# Editing a minibinder against a Burkholderiaceae tetratricopeptide repeat protein

The surface covered by the binder was a stretch of neighbouring helices on a tetratricopeptide repeat protein from Burkholderiaceae. It presented leucine, methionine and phenylalanine side chains alongside histidines and charged residues. The 82-residue minibinder initially lay against it through its third and fourth helices. All structures and binding outcomes here were computed, not measured.

Target sequence: MNEPEDMMREQRIEAISSILHALGDDNLDQAHAQIDNLIELTGLSPDHPDILVFRVLLYIQRGQAIDALHYLNELDEQHCPDLRVMCMYFLGDPFWEGLATELAENDPRPHVRESMALLLNRQPDLAMSGMSGALA

Starting binder: MKTLKEKLLEALDKFIKKLAEKKKDYEQLIVDEHDEELGDDEPTEAEIQFFVGLGLLLIRLRGRSPSFLKAVAHMVIYIFSQ

Structure prediction before any mutation:
């Protein structure tokens, strides 16, 4: 019986949902407050990749993608390279595609490779996208 | 045999395509896709609110490319799935 573990999972999902609803409603003060709530609930660092995704989304929605990119550049280059590329994509930085390609092909983390493939309009969900492999 | 993650991403891909077509009933579409694709007997209230929230975020971002929306959805679903 995993009742405490089930309750913690539900609380985490509820916190994530509250962030998403706040961002969707353009209630950015509430989004910030709910990100802080998620940090407190999980005990994760504000720089943990799972927290940073929401912080970067908040920056983007505030029109502050440049500030998010600057923040990410102050972190270790390999910490959240996928989020950095997302900011570059949003900003129109011409180097985004080359970096996304390198990550999609070579990053050791499956979730990084998958998100970069999607950004490149390549698709893990395109299970039938074997045409790209066939050209090799 | 699709994994839970693959089912979630497929449901969101269908939703993102419908956003590009400017359909307006996104909340019901997300609930319907969750029920049909995930194979769960019954989603919890928290899971329903997660997908509604994600859909609202994607609507907020709908002026961006489908590729960007899919990458955002994937990142958020990854966090949800842990």
């Amino acid at each position: 019986m995993n009742e405490p573990e089930d309750m913690m999972r539900e609380q985490r999902i509820e916190a994530i949902s509250s962030i998403l609803h706040a961002l969707g409603d353009d209630n950015l003060d509430q989004a910030h407050a709910q990100i802080d709530n998620l940090i407190e609930l999980t005990g994760l660092s504000p720089d943990h990749p799972d927290i940073l995704v929401f912080r970067v989304l908040l920056y983007i929605q505030r029109g502050q993608a440049i500030d998010a990119l600057h923040y990410l550049n102050e972190l270790d280059e390999q910490h959240c390279p996928d989020l950095r590329v997302m900011c570059m994509y949003f900003l129109g930085d011409p180097f985004w595609e080359g970096l996304a390609t390198e990550l999609a092909e070579n990053d050791p983390r499956p979730h990084v490779r998958e998100s970069m493939a999607l950004l490149l309009n390549r698709q893990p969900d395109l299970a039938m996208s074997g045409m790209s492999g066939a050209l090799a | 045999m699709k994994t839970l993650k693959e089912k979630l991403l497929e449901a969101l891909d269908k939703f993102i395509k419908k956003l590009a077509e400017k359909k307006k009933d996104y909340e019901q579409l997300i609930v319907d896709e969750h029920d049909e694709e995930l194979g769960d007997d019954e989603p919890t209230e928290a899971e329903i609110q997660f997908f509604v929230g994600l859909g609202l975020l994607l609507i907020r971002l709908r002026g961006r490319s489908p590729s960007f929306l899919k990458a955002v959805a994937h990142m958020v679903i990854y966090i949800f799935s842990q």

Each mutant was built on and compared with the baseline, the best design up to that point. Edited residues always belong to the binder.

## Mutant 1: Leu54→Met, His74→Phe

For the binder in complex with the target, Leu54→Met with His74→Phe was predicted to be a strongly affinity-reducing change. Binder His74, on helix 4, had hydrogen-bonded to target Glu114 and rested against target His111 and Leu118, while binder Leu54 only grazed target Leu20. Phenylalanine cannot form that hydrogen bond, but the mutant could not be placed reliably, and neither edit was tested alone.

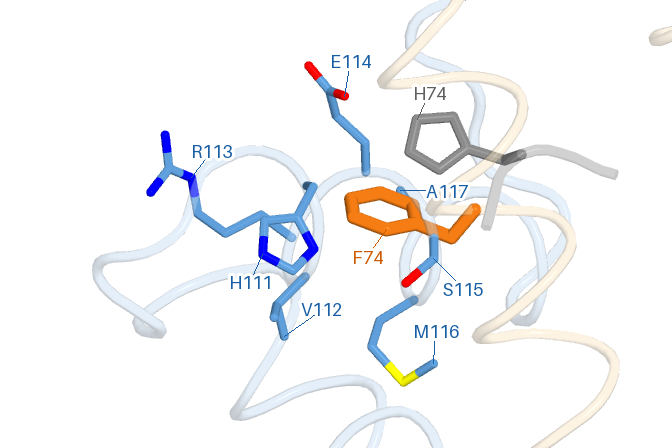
His74→Phe overlaid on the earlier pose near target His111, Glu114 and Ser115, with the old side chain gray, the new one orange and target residues blue. Throughout, dashed lines are the polar contacts of just the one model drawn; some don't hold up in repeat predictions, and the text doesn't count them.

## Mutant 2: Gln49→Tyr, Val52→Met

Once Gln49→Tyr and Val52→Met were introduced, the modelled interaction persisted essentially unaltered. On helix 3, the tyrosine kept a backbone hydrogen bond to target His21 and traded the side-chain bond for packing against target Ser17 and His21. The methionine hardly reached that histidine. New packing may have offset the losses, and the baseline stood.

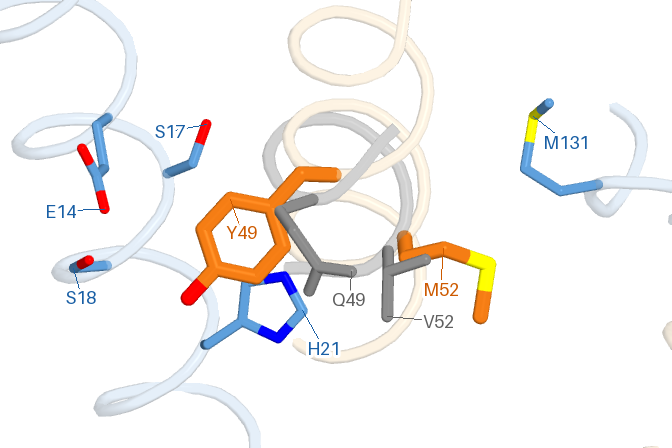
Gln49→Tyr and Val52→Met beside target Ser17 and His21.

## Mutant 3: Leu56→Lys, Arg64→Gln

Introduced into the binder, Leu56→Lys and Arg64→Gln gave an improved predicted affinity. On helix 3, leucine had simply leaned on target His21, whereas lysine hydrogen-bonded to it and formed a salt bridge with target Asp25. Binder loop residue 64 lay against target Phe90 before and after. Charge pairing was a plausible explanation, though it was not isolated. Both edits entered the baseline.

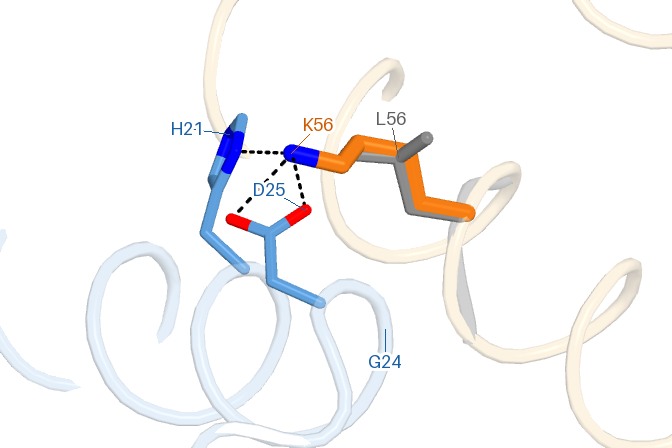
Leu56→Lys with target His21, Gly24 and Asp25.

## Mutant 4: Leu12→Phe, Val72→Ile

With Leu12→Phe and Val72→Ile, the computed affinity rose. On helix 4, isoleucine kept valine's contact with target Leu57 and also reached target Met86, suggesting a fuller fit to this hydrophobic patch. Neither side chain at binder position 12, on helix 1, touched the target consistently, though an indirect contribution remained possible. Both edits were carried forward.

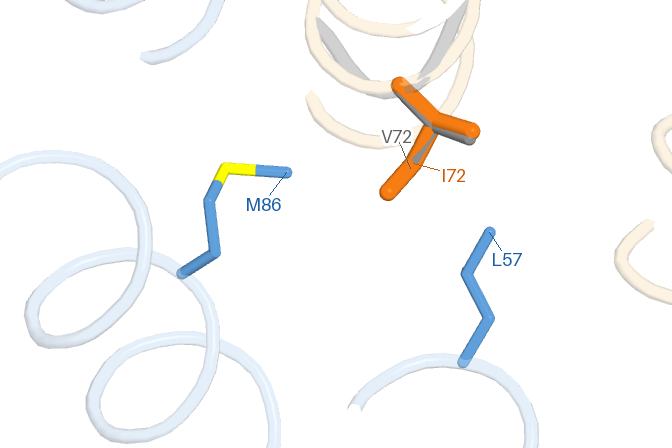
Val72→Ile with target Leu57 and Met86.

## Mutant 5: Leu8→Met, Ile79→Val

In the modelled complex, Leu8→Met with Ile79→Val was an affinity-reducing change. The shorter valine on helix 4 retained the backbone hydrogen bond to target Arg12 and packing against target Asp50 and Phe54, but lost target Val53. Binder position 8 had no lasting target contact in either form. The contacts did not establish which edit was responsible, and the pair was dropped.

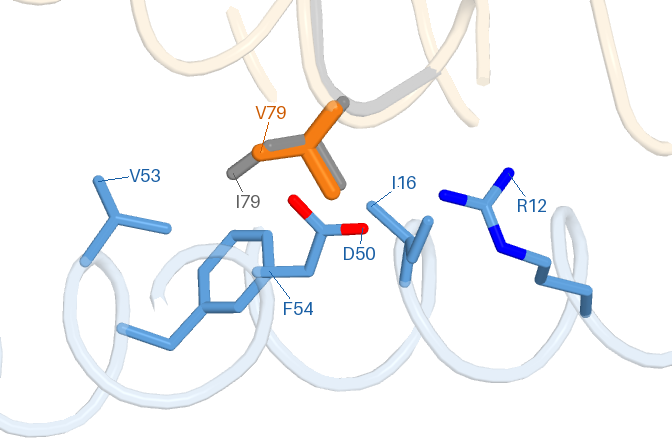
Ile79→Val among target Arg12, Asp50, Val53 and Phe54.

## Mutant 6: Val52→Lys, Lys70→Tyr

Once Val52→Lys and Lys70→Tyr were introduced, the predicted interaction weakened. The new lysine only brushed target His21, where valine had packed, while the tyrosine on helix 4 preserved contact with target Leu118. A similar loss at position 52 had been tolerated in mutant 2, so that alone did not explain the decline.

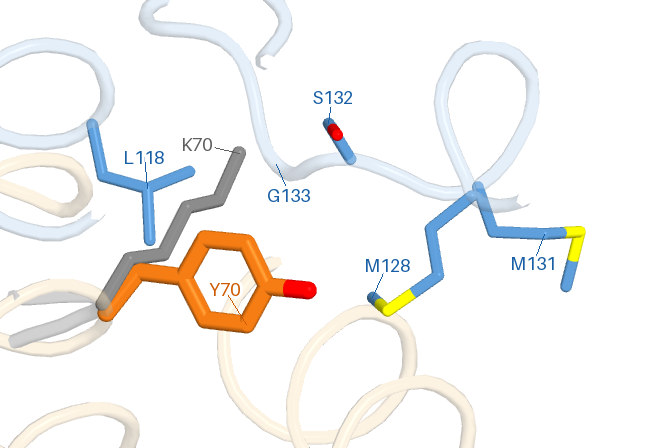
Lys70→Tyr near target Leu118, Met128 and Met131.

## Mutant 7: Glu47→Leu, Phe50→Ser, Gly53→Leu, Lys56→Arg

Introduced together, Glu47→Leu, Phe50→Ser, Gly53→Leu and Lys56→Arg gave a severely compromised computed affinity. Helix 3 lost its salt bridges from position 47 to target Arg9 and from 56 to target Asp25. Serine hydrogen-bonded to target Ser17 but gave up phenylalanine's packing against target Ile16 and Leu20. Binder Leu53 pressed against target Ser17 and His21, possibly crowding binder Gln49, whose hydrogen bonds to that histidine disappeared. Any of these losses could have contributed.

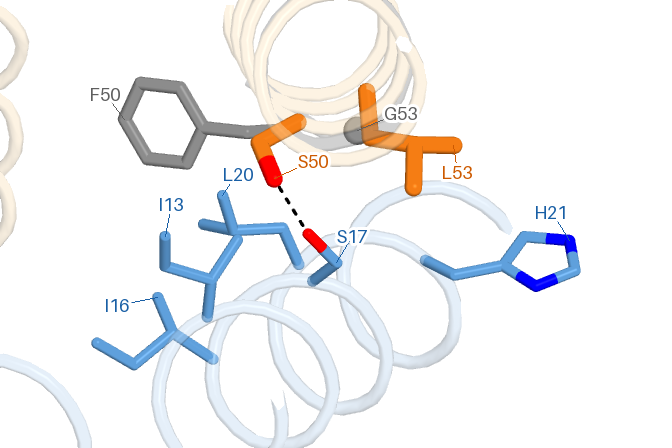
Phe50→Ser and Gly53→Leu with target Ile16, Ser17, Leu20 and His21.

## Mutant 8: Ala46→Met, Lys70→His

With Ala46→Met and Lys70→His, the predicted affinity fell. Methionine on helix 3 reached target Glu10 as well as Ile13, but the salt bridge between binder Glu47 and target Arg9 vanished. Histidine still met target Leu118. The lost bridge may have mattered, as may the removal of binder Lys70, which this mutant shared with mutant 6.

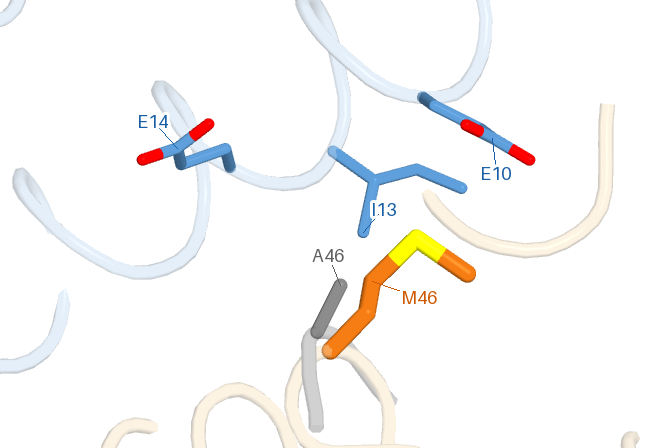
Ala46→Met beside target Glu10, Ile13 and Glu14.

## Mutant 9: Leu57→Lys, Ile72→His

For the complex, Leu57→Lys with Ile72→His was computed to be a sharply affinity-reducing change. Binder Leu57 had contacted target Leu23, and binder Ile72 had sat against target Leu57 and Met86. No dependable arrangement emerged for the mutant. Polar side chains were probably costly to bury against these nonpolar residues.

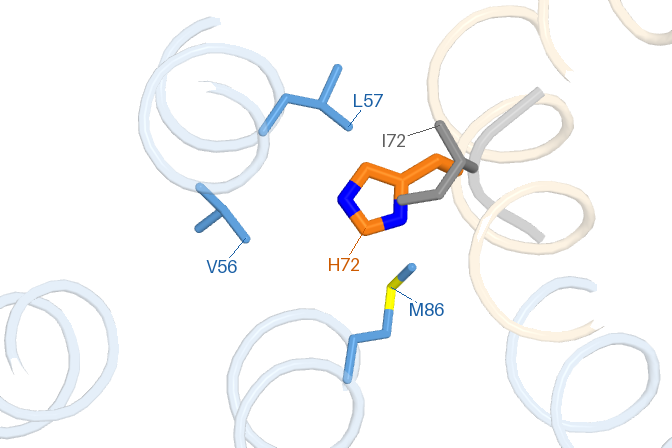
Ile72→His with target Val56, Leu57 and Met86.

## Mutant 10: Arg60→Tyr, Tyr78→Phe

Once Arg60→Tyr and Tyr78→Phe were introduced, the modelled interaction held at about the same strength. On helix 3, tyrosine still lay against target Asp26 and Gln61, and replaced arginine's hydrogen bond to the target Gly24 backbone with one to Asp26. On helix 4, phenylalanine kept the contact with target His111, suggesting that the hydroxyl was dispensable. Neither edit was retained.

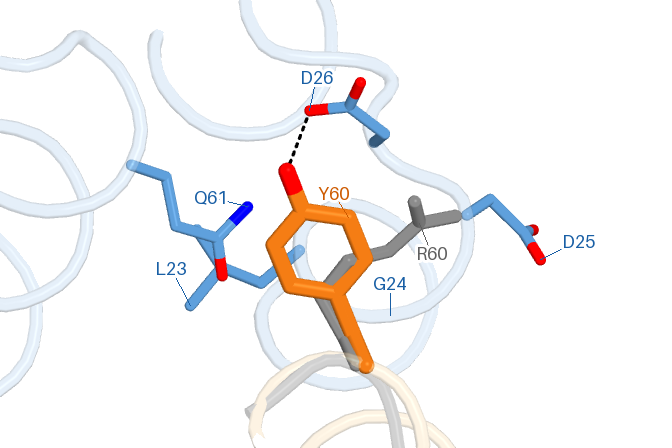
Arg60→Tyr near target Gly24, Asp26 and Gln61.

## Mutant 11: Leu61→Val, Gln64→Tyr, Tyr78→Asp, Ile79→Pro

Introduced into the binder, Leu61→Val, Gln64→Tyr, Tyr78→Asp and Ile79→Pro left the predicted affinity badly compromised. Binder Leu61 had skimmed target Leu57, Gln64 had met target Phe90, Tyr78 target His111, and Ile79 target Asp50, Val53 and Phe54. The mutant's placement was too uncertain to assign contacts. Proline, which lacks a backbone amide hydrogen, may have disrupted helix 4 just where aspartate removed an aromatic ring.

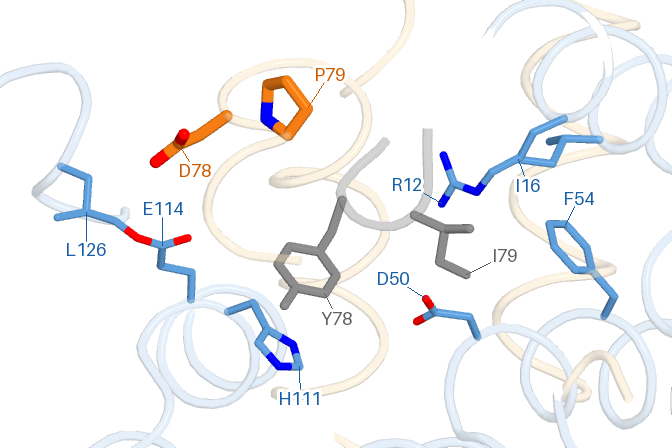
Ile79→Pro and Tyr78→Asp overlaid on the earlier pose, with target Arg12, Asp50, Phe54 and His111.

## Mutant 12: Leu54→Glu, Arg60→Gln

With Leu54→Glu and Arg60→Gln, the computed affinity fell steeply. Leucine's light touch on target Leu20 was lost, along with arginine's contacts with target Gly24, Asp26 and Gln61. The binder shifted, bringing helix 1 onto target Ile13, Ser17 and Leu20. Both mutants that replaced binder Leu54 fared very poorly, hinting at a structural role, though each carried a second edit.

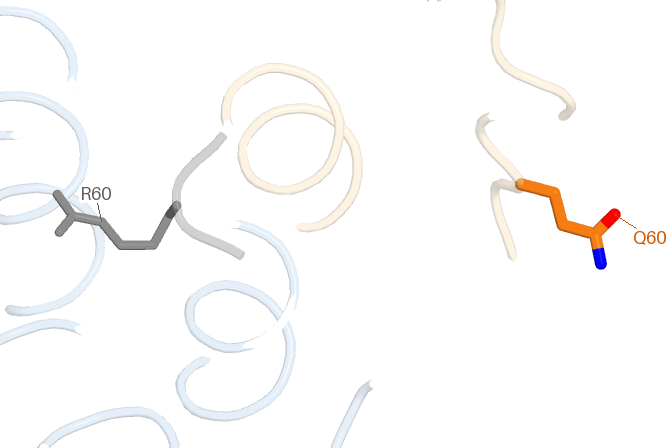
Arg60→Gln with the old binder overlaid on the new pose, where no target residue was close enough to draw.

## Mutant 13: Lys22→Gly, Ile79→Val

In the modelled complex, Lys22→Gly with Ile79→Val was an affinity-enhancing change. Valine again kept target Arg12, Asp50 and Phe54 and gave up Val53, while binder loop position 22 had no regular target contact before or after. The same valine edit had accompanied a decline in mutant 5, so the partner edits probably made the difference, in a way the contacts did not reveal. Both edits joined the baseline.

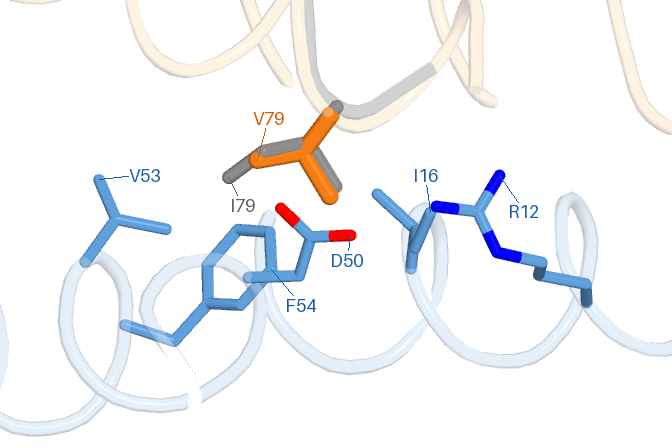
Ile79→Val with target Arg12, Ile16, Asp50, Val53 and Phe54.

## Mutant 14: Lys56→Trp, Arg60→Asn, Val76→Phe, Val79→Asn

Once Lys56→Trp, Arg60→Asn, Val76→Phe and Val79→Asn were introduced, the predicted interaction weakened. Tryptophan forfeited lysine's bonds to target His21 and Asp25. The asparagines at 60 and 79 hydrogen-bonded to the backbones of target Leu23 and Asp50 respectively, but the latter lost target Phe54. Phenylalanine added target Val53 and Leu57 to valine's contacts, while binder Ile72 lost target Leu57. The gains apparently did not repay the losses.

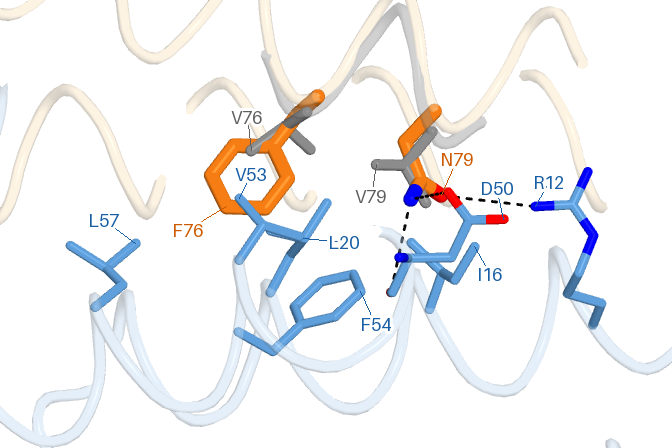
Val79→Asn and Val76→Phe among target Leu20, Asp50, Val53, Phe54 and Leu57.

## Mutant 15: Asp13→Ser, Phe15→Ile, His34→Tyr, Gly55→Ser

Introduced together, Asp13→Ser, Phe15→Ile, His34→Tyr and Gly55→Ser gave an improved computed affinity. None of these positions, spread over helices 1 to 3, had engaged the target steadily, and afterwards only binder Ser13 grazed target Leu135 and Ala136. Elsewhere, binder Ser67 gained a hydrogen bond to target Tyr89, while binder Leu57 lost target Leu23. The benefit was possibly indirect and could not be traced to one edit. All four were kept.

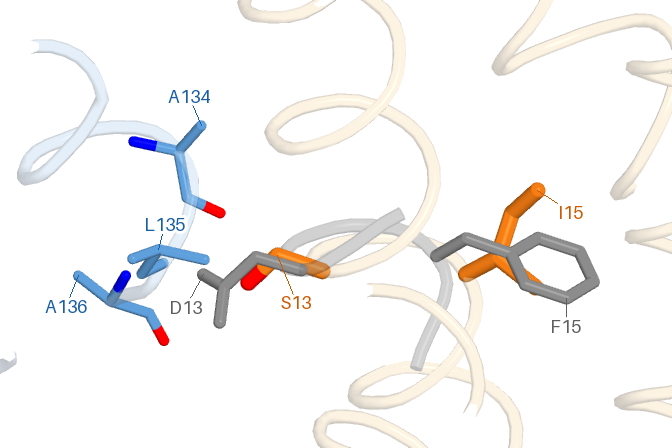
Asp13→Ser and Phe15→Ile with target Ala134, Leu135 and Ala136.

## Mutant 16: Val31→Ile, Gln82→Lys

With Val31→Ile and Gln82→Lys, the predicted affinity stayed about where it was. The terminal glutamine had lightly touched target Arg12 and Asp50, and lysine formed a salt bridge with the latter. Binder position 31, on helix 2, remained outside the interface. An ion pair at a potentially mobile chain end may have been worth little. The baseline was unchanged.

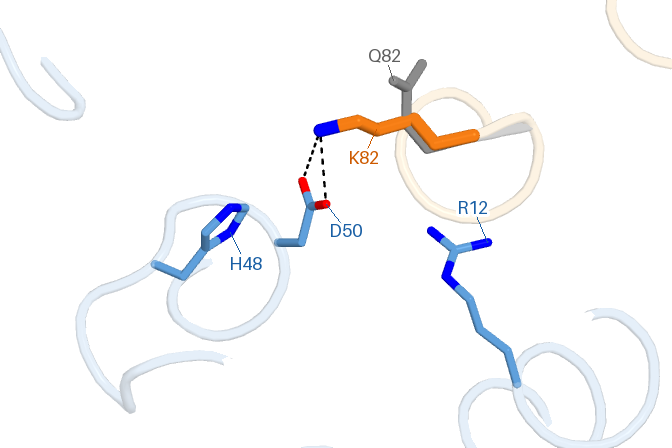
Gln82→Lys near target Arg12, His48 and Asp50.

## Mutant 17: Leu9→Glu, Ala46→Ser

For the complex, Leu9→Glu with Ala46→Ser was predicted to be an affinity-neutral change. Serine, close to alanine in size, preserved the packing against target Ile13 and Glu14 and the backbone hydrogen bond to target Ser17. Binder position 9, on helix 1, made no sustained target contact either way. The edits were not adopted.

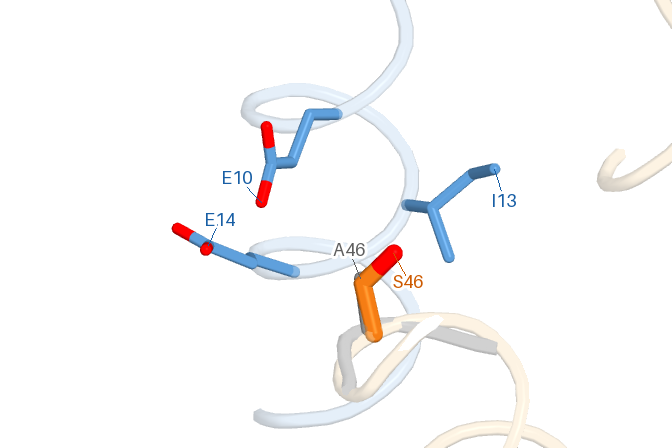
Ala46→Ser beside target Glu10, Ile13 and Glu14.

## The final design

Mutant 15 was the best overall, with predicted binding far better than that of the starting binder. It carried Leu12→Phe, Asp13→Ser, Phe15→Ile, Lys22→Gly, His34→Tyr, Gly55→Ser, Leu56→Lys, Arg64→Gln, Val72→Ile and Ile79→Val.

Final binder: MKTLKEKLLEAFSKIIKKLAEGKKDYEQLIVDEYDEELGDDEPTEAEIQFFVGLSKLLIRLRGQSPSFLKAIAHMVIYVFSQ

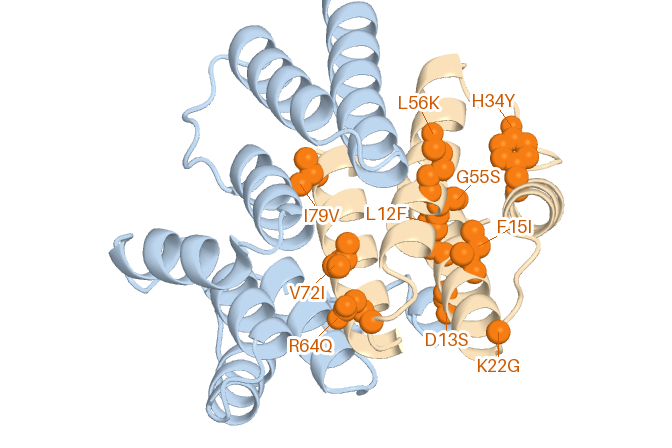
The final complex, with the target pale blue, the binder pale orange and side chains that differ from the start as orange spheres.

## What this target wants from a binder

Because edits always came in groups, preferences at single positions remained inferences. The predictions favored a hydrophobic centre, with binder Phe50 against target Ile16 and Leu20, Ile72 against target Leu57 and Met86, and branched aliphatic residues at 76 and 79 against target Phe54. Binder Phe68, Ala71 and Met75, never edited, also covered target Met86.

Around that centre, they favored matched polar partners: binder Lys56 for target His21 and Asp25, Glu47 for target Arg9, and His74 for target Glu114. Binder position 60 accepted a long hydrogen-bonding side chain, arginine or tyrosine, while 78 accepted either tested aromatic ring and 46 a small residue.

The predictions disfavored mutants with polar residues at binder positions 50, 57, 72 or 79, proline in helix 4, bulk at 53, or replacements for Leu54, Lys56 or Lys70. Extra contacts did not reliably raise predicted affinity, especially when existing salt bridges were lost in the same mutant.